Q: The target is a CheW-like domain-containing protein from Eubacteriales, with this sequence: MADKQYIIFKLNDEKFAANINHIASITEYASITPLPNGPAYVDGLLNLRGDIIPVVNLKKRFNLAEQRMNQKRILIARKGEMQIGFLVDDASQSMTVDTADILPPPKIAIKRDNAYISEVCVHKGELIIVIDLDRVLSDEEIDELTGF

The starting minibinder is: NQYDKEVQEIKKEVIKLVKKVKKAIKTGEYDKEELIKEIEKIKDKLFELYEEKGLFFLKPAAIFLEAILKAVKEAQ

The predicted pose of the binder on its target:
């Protein structure tokens, strides 16, 4: 009876989803100012209408091979008063899923390194892993980004 | 490649398993030992294919099933 809404995004050619409530906006890829001394998975800083936002490259964060993609997008999420951008290869689609088609993780079983795995859902015959953008970075990693 | 025949087949098996686990949780009626065997088989195949094909999706899917397996083994 209840529905959840997600943004579908890609890492290389693989589809994933994120809860729409965790996403403040989606913007086109733009020039990013590099951070020479920043974490390897941070591509740099994005100036979004005057806001300076660190951009996390999800493929680097997950140690994926970089493939050349044409439709890069940045998912802008808010954690507390901080904004964090997540660079993905596409984010042009959304989906609404009946909660009956969603399998949440068991409460006790997914550890810190994999805490980003939020749910598994079935949509239009496809199996889609939901990534919790709030848990992609640890609190310590987020603290490292607050000084920018 | 996500269009690989083996990858597509294991995705279908995972979908069937997810539905079975969801039904088992909702009703509380299931063969515990048989469900454990099914989860282990598909989980092990996902890890094997991840090592072979390198597709990122396969790893979090396998980890998710590993978590489900632990929960099923601990259920009374």
């Amino acid at each position: 009876m209840a529905d959840k809404q997600y943004i579908i995004f890609k890492l290389n050619d693989e589809k994933f989803a994120a809860n729409i409530n965790h996403i403040a906006s989606i913007t086109e890829y733009a020039s990013i100012t590099p951070l020479p001394n920043g974490p390897a998975y941070v591509d740099g800083l994005l100036n979004l209408r005057g806001d300076i936002i660190p951009v996390v490259n999800l493929k680097k964060r997950f140690n994926l091979a970089e493939q050349r993609m044409n439709q890069k997008r940045i998912l802008i999420a808010r954690k507390g008063e901080m904004q964090i951008g997540f660079l993905v290869d596409d984010a042009s689609q959304s989906m609404t899923v009946d909660t009956a088609d969603i399998l949440p993780p068991p409460k006790i079983a997914i550890k810190r390194d994999n805490a980003y795995i939020s749910e598994v859902c079935v949509h239009k015959g496809e199996l889609i892993i939901v990534i919790d953008l709030d848990r992609v970075l640890s609190d310590e990693e987020i603290d490292e980004l607050t000084g920018f | 490649n996500q269009y690989d025949k083996e990858v597509q087949e294991i995705k279908k098996e995972v979908i069937k398993l997810v539905k079975k686990v969801k039904k088992a949780i909702k009703t509380g009626e299931y063969d515990k030992e048989e469900l454990i065997k099914e989860i282990e088989k598909i989980k092990d195949k996902l890890f094997e294919l991840y090592e072979e094909k390198g597709l990122f999706f396969l790893k979090p899917a396998a980890i998710f099933l590993e978590a489900i397996l632990k929960a099923v083994k601990e259920a009374q």

All structures and binding effects here are computed, and none is measured.

The first step is p.Ile15Trp. In the binder's first helix, Ile15 rests against the target's Val122 and Leu127. What does the change do to predicted affinity?

A: It sharply reduces predicted affinity, and the binder no longer has a dependable placement. Tryptophan is probably too bulky for this hydrophobic spot.

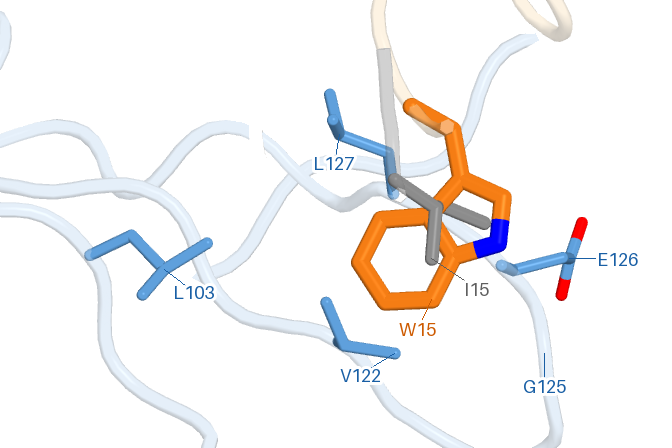
The p.Ile15Trp site near target Val122 and Leu127, with the old side chain gray, the new one orange and target residues blue. Here and below, any dashes link polar atoms that lie close in one sampled model; the discussion ignores those that don't recur across predictions.

Q: Phe57, in the binder's third helix, lies against target Leu127 and Ile129, and its backbone hydrogen-bonds to target Glu14. Would p.Phe57His be expected to raise or lower binding relative to the starting design?

A: Lower it greatly, most likely. The modelled complex becomes uncertain. Histidine keeps a ring, but its polar nitrogens may be costly to bury against these greasy residues.

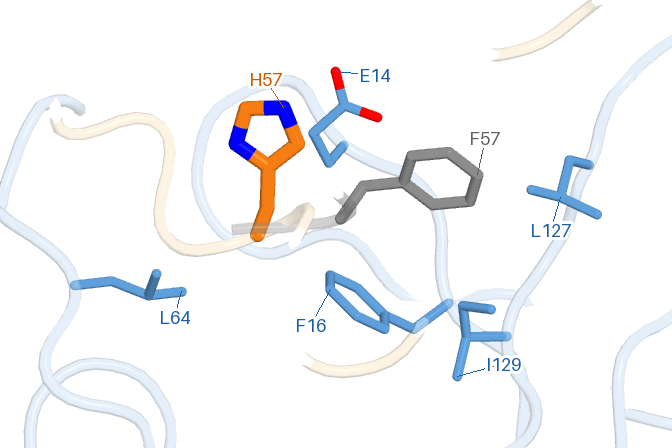
The p.Phe57His site with target Glu14, Phe16, Leu127 and Ile129.

Q: Suppose that same phenylalanine undergoes p.Phe57Ile instead. What happens to predicted binding?

A: Probably little. Isoleucine keeps the backbone hydrogen bond and touches target Glu14, Phe16 and Ile129, suggesting that hydrophobic character matters more here than a ring. The starting design stays.

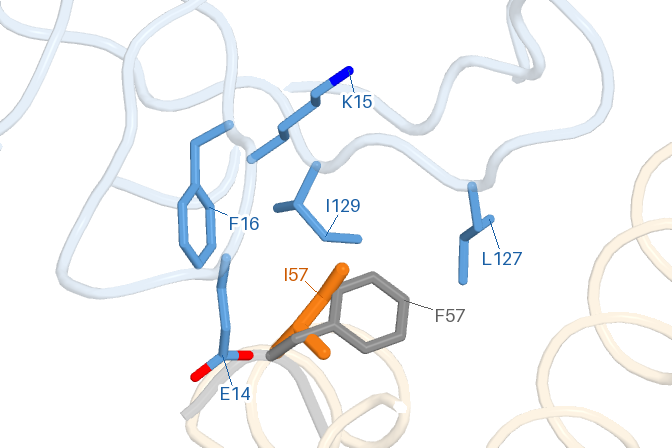
The p.Phe57Ile site with target Glu14, Phe16, Leu127 and Ile129.

Q: Gln2, at the start of the binder's first helix, only grazes target Asp13. Is predicted binding preserved, improved or reduced after p.Gln2Asn?

A: Preserved, by prediction. The shorter asparagine makes no consistent target contact, but there is apparently little to lose.

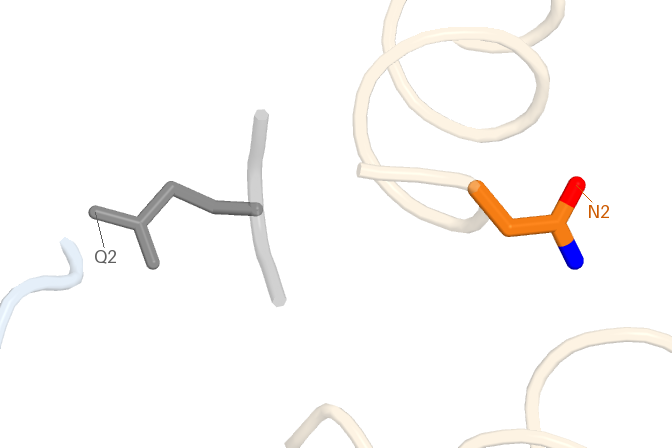
The p.Gln2Asn site, with the old binder laid onto the new pose and no target residue near enough to draw.

Q: The binder's Ala61, in the third helix, brushes target Ile129. What does p.Ala61Ser do to computed affinity?

A: Predicted affinity falls steeply, with no reliable binding arrangement. So light a contact hardly explains this, though a hydroxyl may be unwelcome in hydrophobic surroundings, and serine favors helices less than alanine.

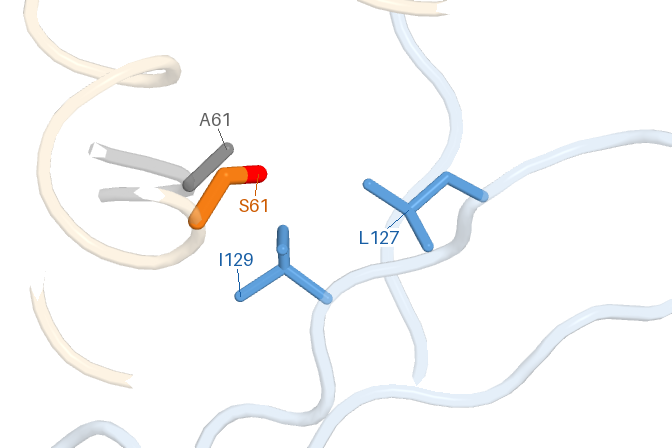
The p.Ala61Ser site with target Leu127 and Ile129.

Q: Further along that helix, Phe64 presses against target Leu103 and Val120. Would p.Phe64Leu be predicted to raise or lower binding?

A: It is expected to lower it substantially, and the binder's position becomes doubtful. Leucine is also hydrophobic, but probably cannot fill the space the broad ring occupies.

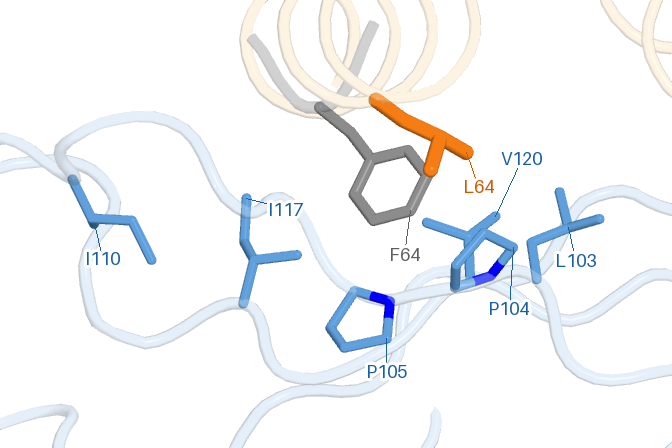
The p.Phe64Leu site with target Leu103, Ile117 and Val120.

Q: Suppose p.Gln2Lys replaces the binder's glutamine that skims target Asp13. What happens?

A: Predicted binding hardly moves. Lysine hydrogen-bonds to the backbone of Asp13, but such a bond near the binder's tip probably gains little over one to water.

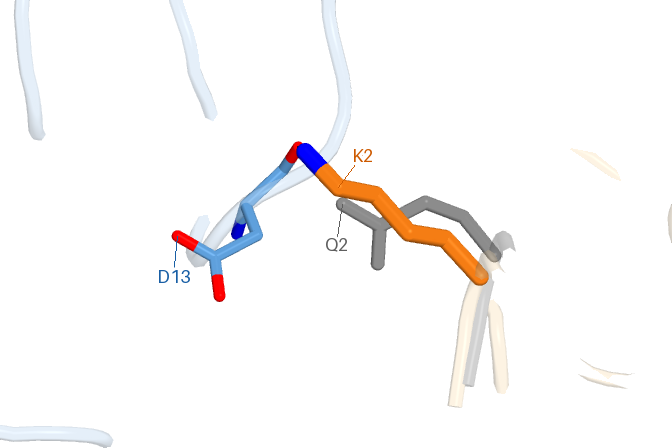
The p.Gln2Lys site with target Asp13.

Q: Lys22, in the binder's first helix, touches target Ala100 and hydrogen-bonds to the backbone of target Ile102. Is modelled binding preserved, improved or reduced after p.Lys22Val?

A: Reduced, in the prediction. Valine meets target Leu103 in place of those partners, and the binder's Phe57 gains contact with target Glu14. The lost contacts may contribute, as may valine's poor fit to helices.

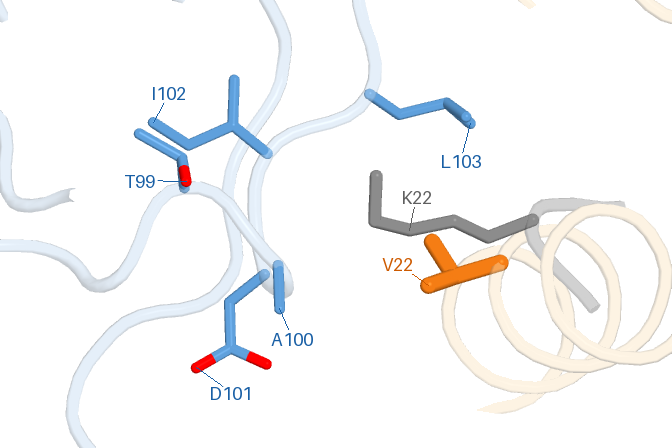
The p.Lys22Val site with target Ala100, Ile102 and Leu103.

Q: In the same helix, Val14 sits against target Leu127. What does p.Val14Glu do to computed affinity?

A: It causes a large predicted drop and leaves the docking unsettled. Glutamate probably brings a charge where there is neither enough water nor a partner to satisfy it.

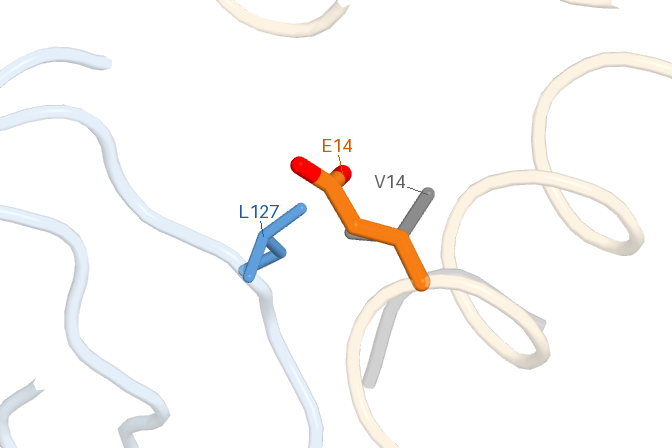
The p.Val14Glu site with target Leu127, the variant laid onto the earlier design's pose.

Q: The binder's Ala67, in the third helix, nestles against target Pro106, Ala109 and Ile110. Would p.Ala67Ile be expected to raise or lower binding?

A: Lower it, most likely, and no convincing placement emerges. The target loop seems to lie too close for a larger, branched side chain.

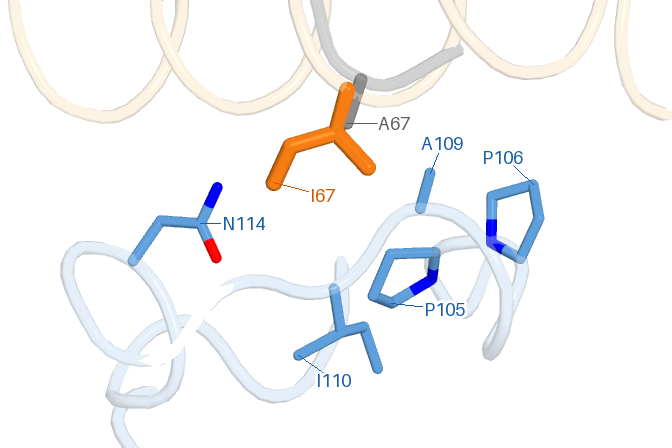
The p.Ala67Ile site with target Pro106, Ala109 and Ile110.

Q: The binder's Val21, in the first helix, has only a glancing contact with target Leu103. Suppose p.Val21Thr is introduced. What happens?

A: Binding is predicted to weaken, and the complex is uncertain. Threonine has nearly valine's shape, which points to its polarity, though the faint contact cannot establish that. The starting design remains the best design so far.

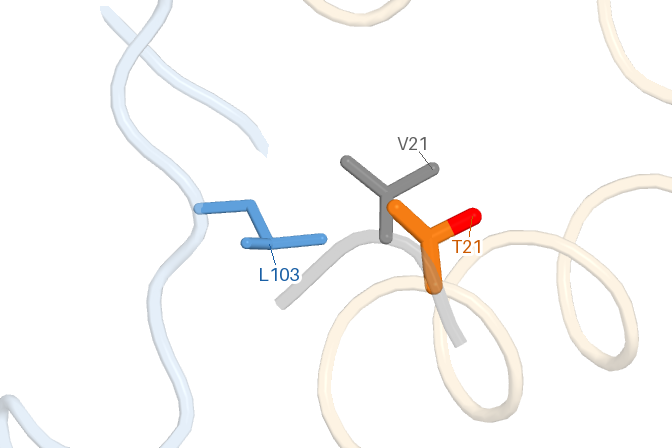
The p.Val21Thr site with target Leu103.

Q: Nearby on the binder, Lys19 has no lasting target contact. Is modelled binding preserved, improved or reduced after p.Lys19Tyr?

A: Greatly improved, by prediction. Tyrosine lies against target Asp101 and Val122 and hydrogen-bonds to Asp101. Its ring and hydroxyl seem suited to a patch that is part greasy and part polar. This change is carried forward.

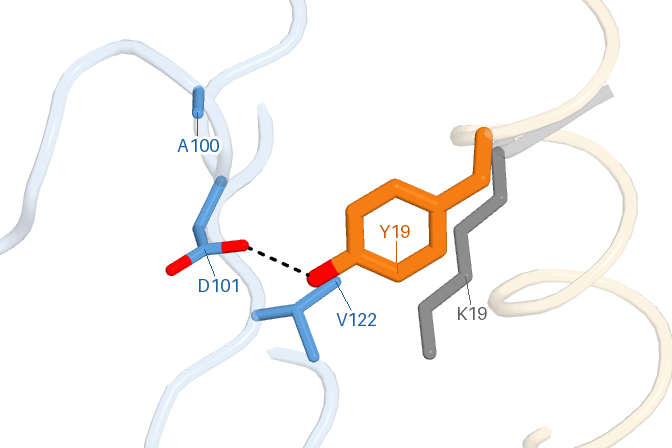
The p.Lys19Tyr site with target Ala100, Asp101 and Val122.

Q: Pro60, in the binder's third helix, touches target Ile117. With Tyr19 in place, what does p.Pro60Leu do to computed affinity?

A: It raises predicted affinity. Leucine keeps Ile117 and adds target Phe16, Tyr116 and Ile129, probably filling hydrophobic space that proline leaves open. It may also steady the helix. Elsewhere, the binder's Lys22 gains target Leu103, while its Lys70 comes near the like-charged target Lys111. The best design so far now has both Tyr19 and Leu60.

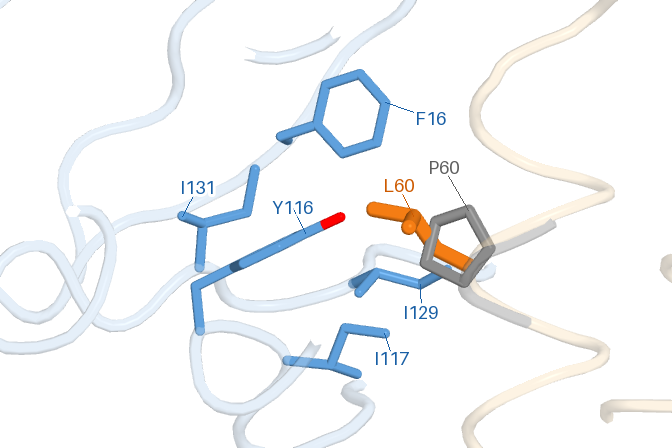
The p.Pro60Leu site with target Phe16, Tyr116, Ile117 and Ile129.

Q: The binder's Lys22 now hydrogen-bonds to the backbones of target Thr99 and Ile102, and touches Ala100, Ile102 and Leu103. Relative to the best design so far, would p.Lys22Glu be predicted to raise or lower binding?

A: Lower it, most likely. Glutamate retains only Ala100. It cannot donate those hydrogen bonds, and its charge may suit the loop's carbonyl oxygens and nearby Asp101 poorly. New contacts from the binder's Phe64 to target Pro104 and Pro105 do not compensate.

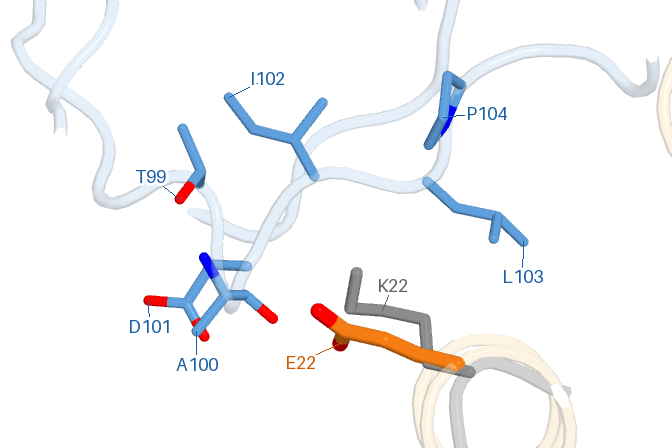
The p.Lys22Glu site with target Thr99, Ala100, Asp101 and Ile102.

Q: Suppose p.Lys22Pro replaces that same lysine. What happens to predicted binding?

A: Probably little, and the change is not kept. Proline touches only target Leu103, so the lysine's hydrogen bonds appear dispensable. The binder's Val18 gains target Val122, and its Lys70 leaves target Lys111 for Ile108, although its Phe56 loses target Tyr116. These shifts may balance out, but the contacts do not clearly explain why proline is tolerated when valine is not.

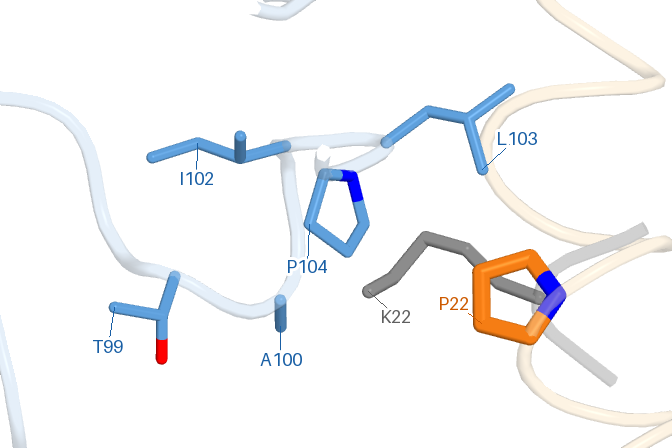
The p.Lys22Pro site with target Thr99, Ala100, Ile102 and Leu103.

Q: The binder's Ile63, in the third helix, contacts target Asn114 and Ile117. Is modelled binding preserved, improved or reduced after p.Ile63Pro?

A: Reduced, by prediction. Proline keeps only Asn114, while the binder's Phe56 and Phe57 lose target Tyr116 and Phe16, respectively. A mid-helix proline may distort the binding face as well as removing a hydrophobic contact.

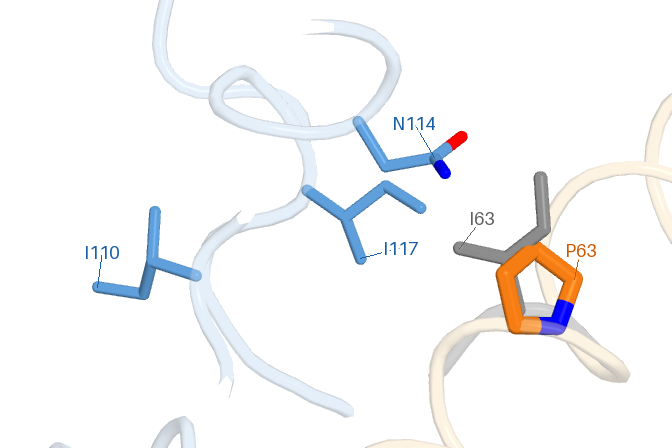
The p.Ile63Pro site with target Ile110, Asn114 and Ile117.

Q: In the best design so far, Phe57 touches target Phe16 and keeps its backbone hydrogen bond to target Glu14. What does p.Phe57Ile do to computed affinity here?

A: It leaves predicted affinity about the same. Isoleucine retains both interactions and adds target Leu127 and Ile129, while the binder's Phe56 loses target Tyr116. Either hydrophobic residue seems to serve, and phenylalanine stays.

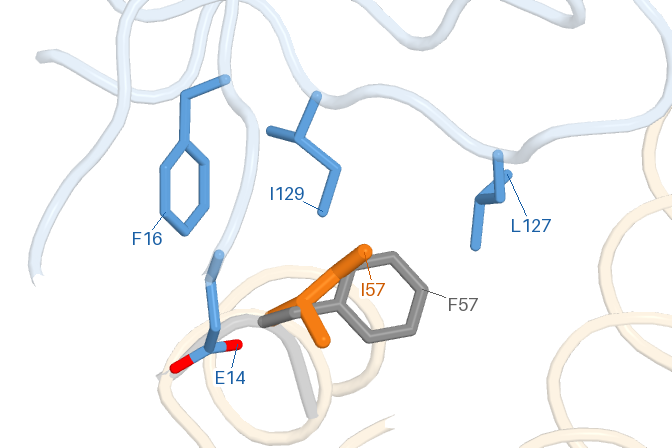
The p.Phe57Ile site with target Glu14, Phe16, Leu127 and Ile129.

Q: Which design is best overall?

A: The one carrying p.Lys19Tyr+p.Pro60Leu, which has a confidently modelled interface and is predicted to bind far better than the start: NQYDKEVQEIKKEVIKLVYKVKKAIKTGEYDKEELIKEIEKIKDKLFELYEEKGLFFLKLAAIFLEAILKAVKEAQ

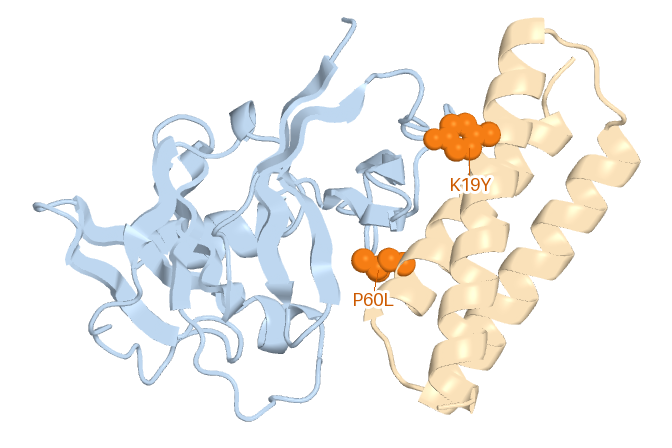
The final complex, with the target pale blue, the binder pale orange and the side chains that differ from the start as orange spheres.

Q: What does this target want from a binder?

A: The predictions favor a closely fitted hydrophobic face built from two helices. On the binder's first helix, that means moderately sized nonpolar residues at 14 and 15 against target Leu127 and Val122, valine at 21 by target Leu103, and tyrosine at 19 reaching target Asp101. Lysine or proline serves at 22, while position 2 seems to matter little.

On the third helix, they favor phenylalanine or isoleucine at 57, leucine at 60 among target Phe16, Tyr116, Ile117 and Ile129, isoleucine at 63, a large aromatic ring at 64, and small alanines at 61 and 67. The binder's Val18, Phe56 and Ile68 also make hydrophobic contacts, but no step tests them.

The predictions argue against polar or charged replacements at 14, 21, 57 and 61, extra bulk at 15 and 67, a smaller side chain at 64, valine or glutamate at 22, and proline at 60 or 63.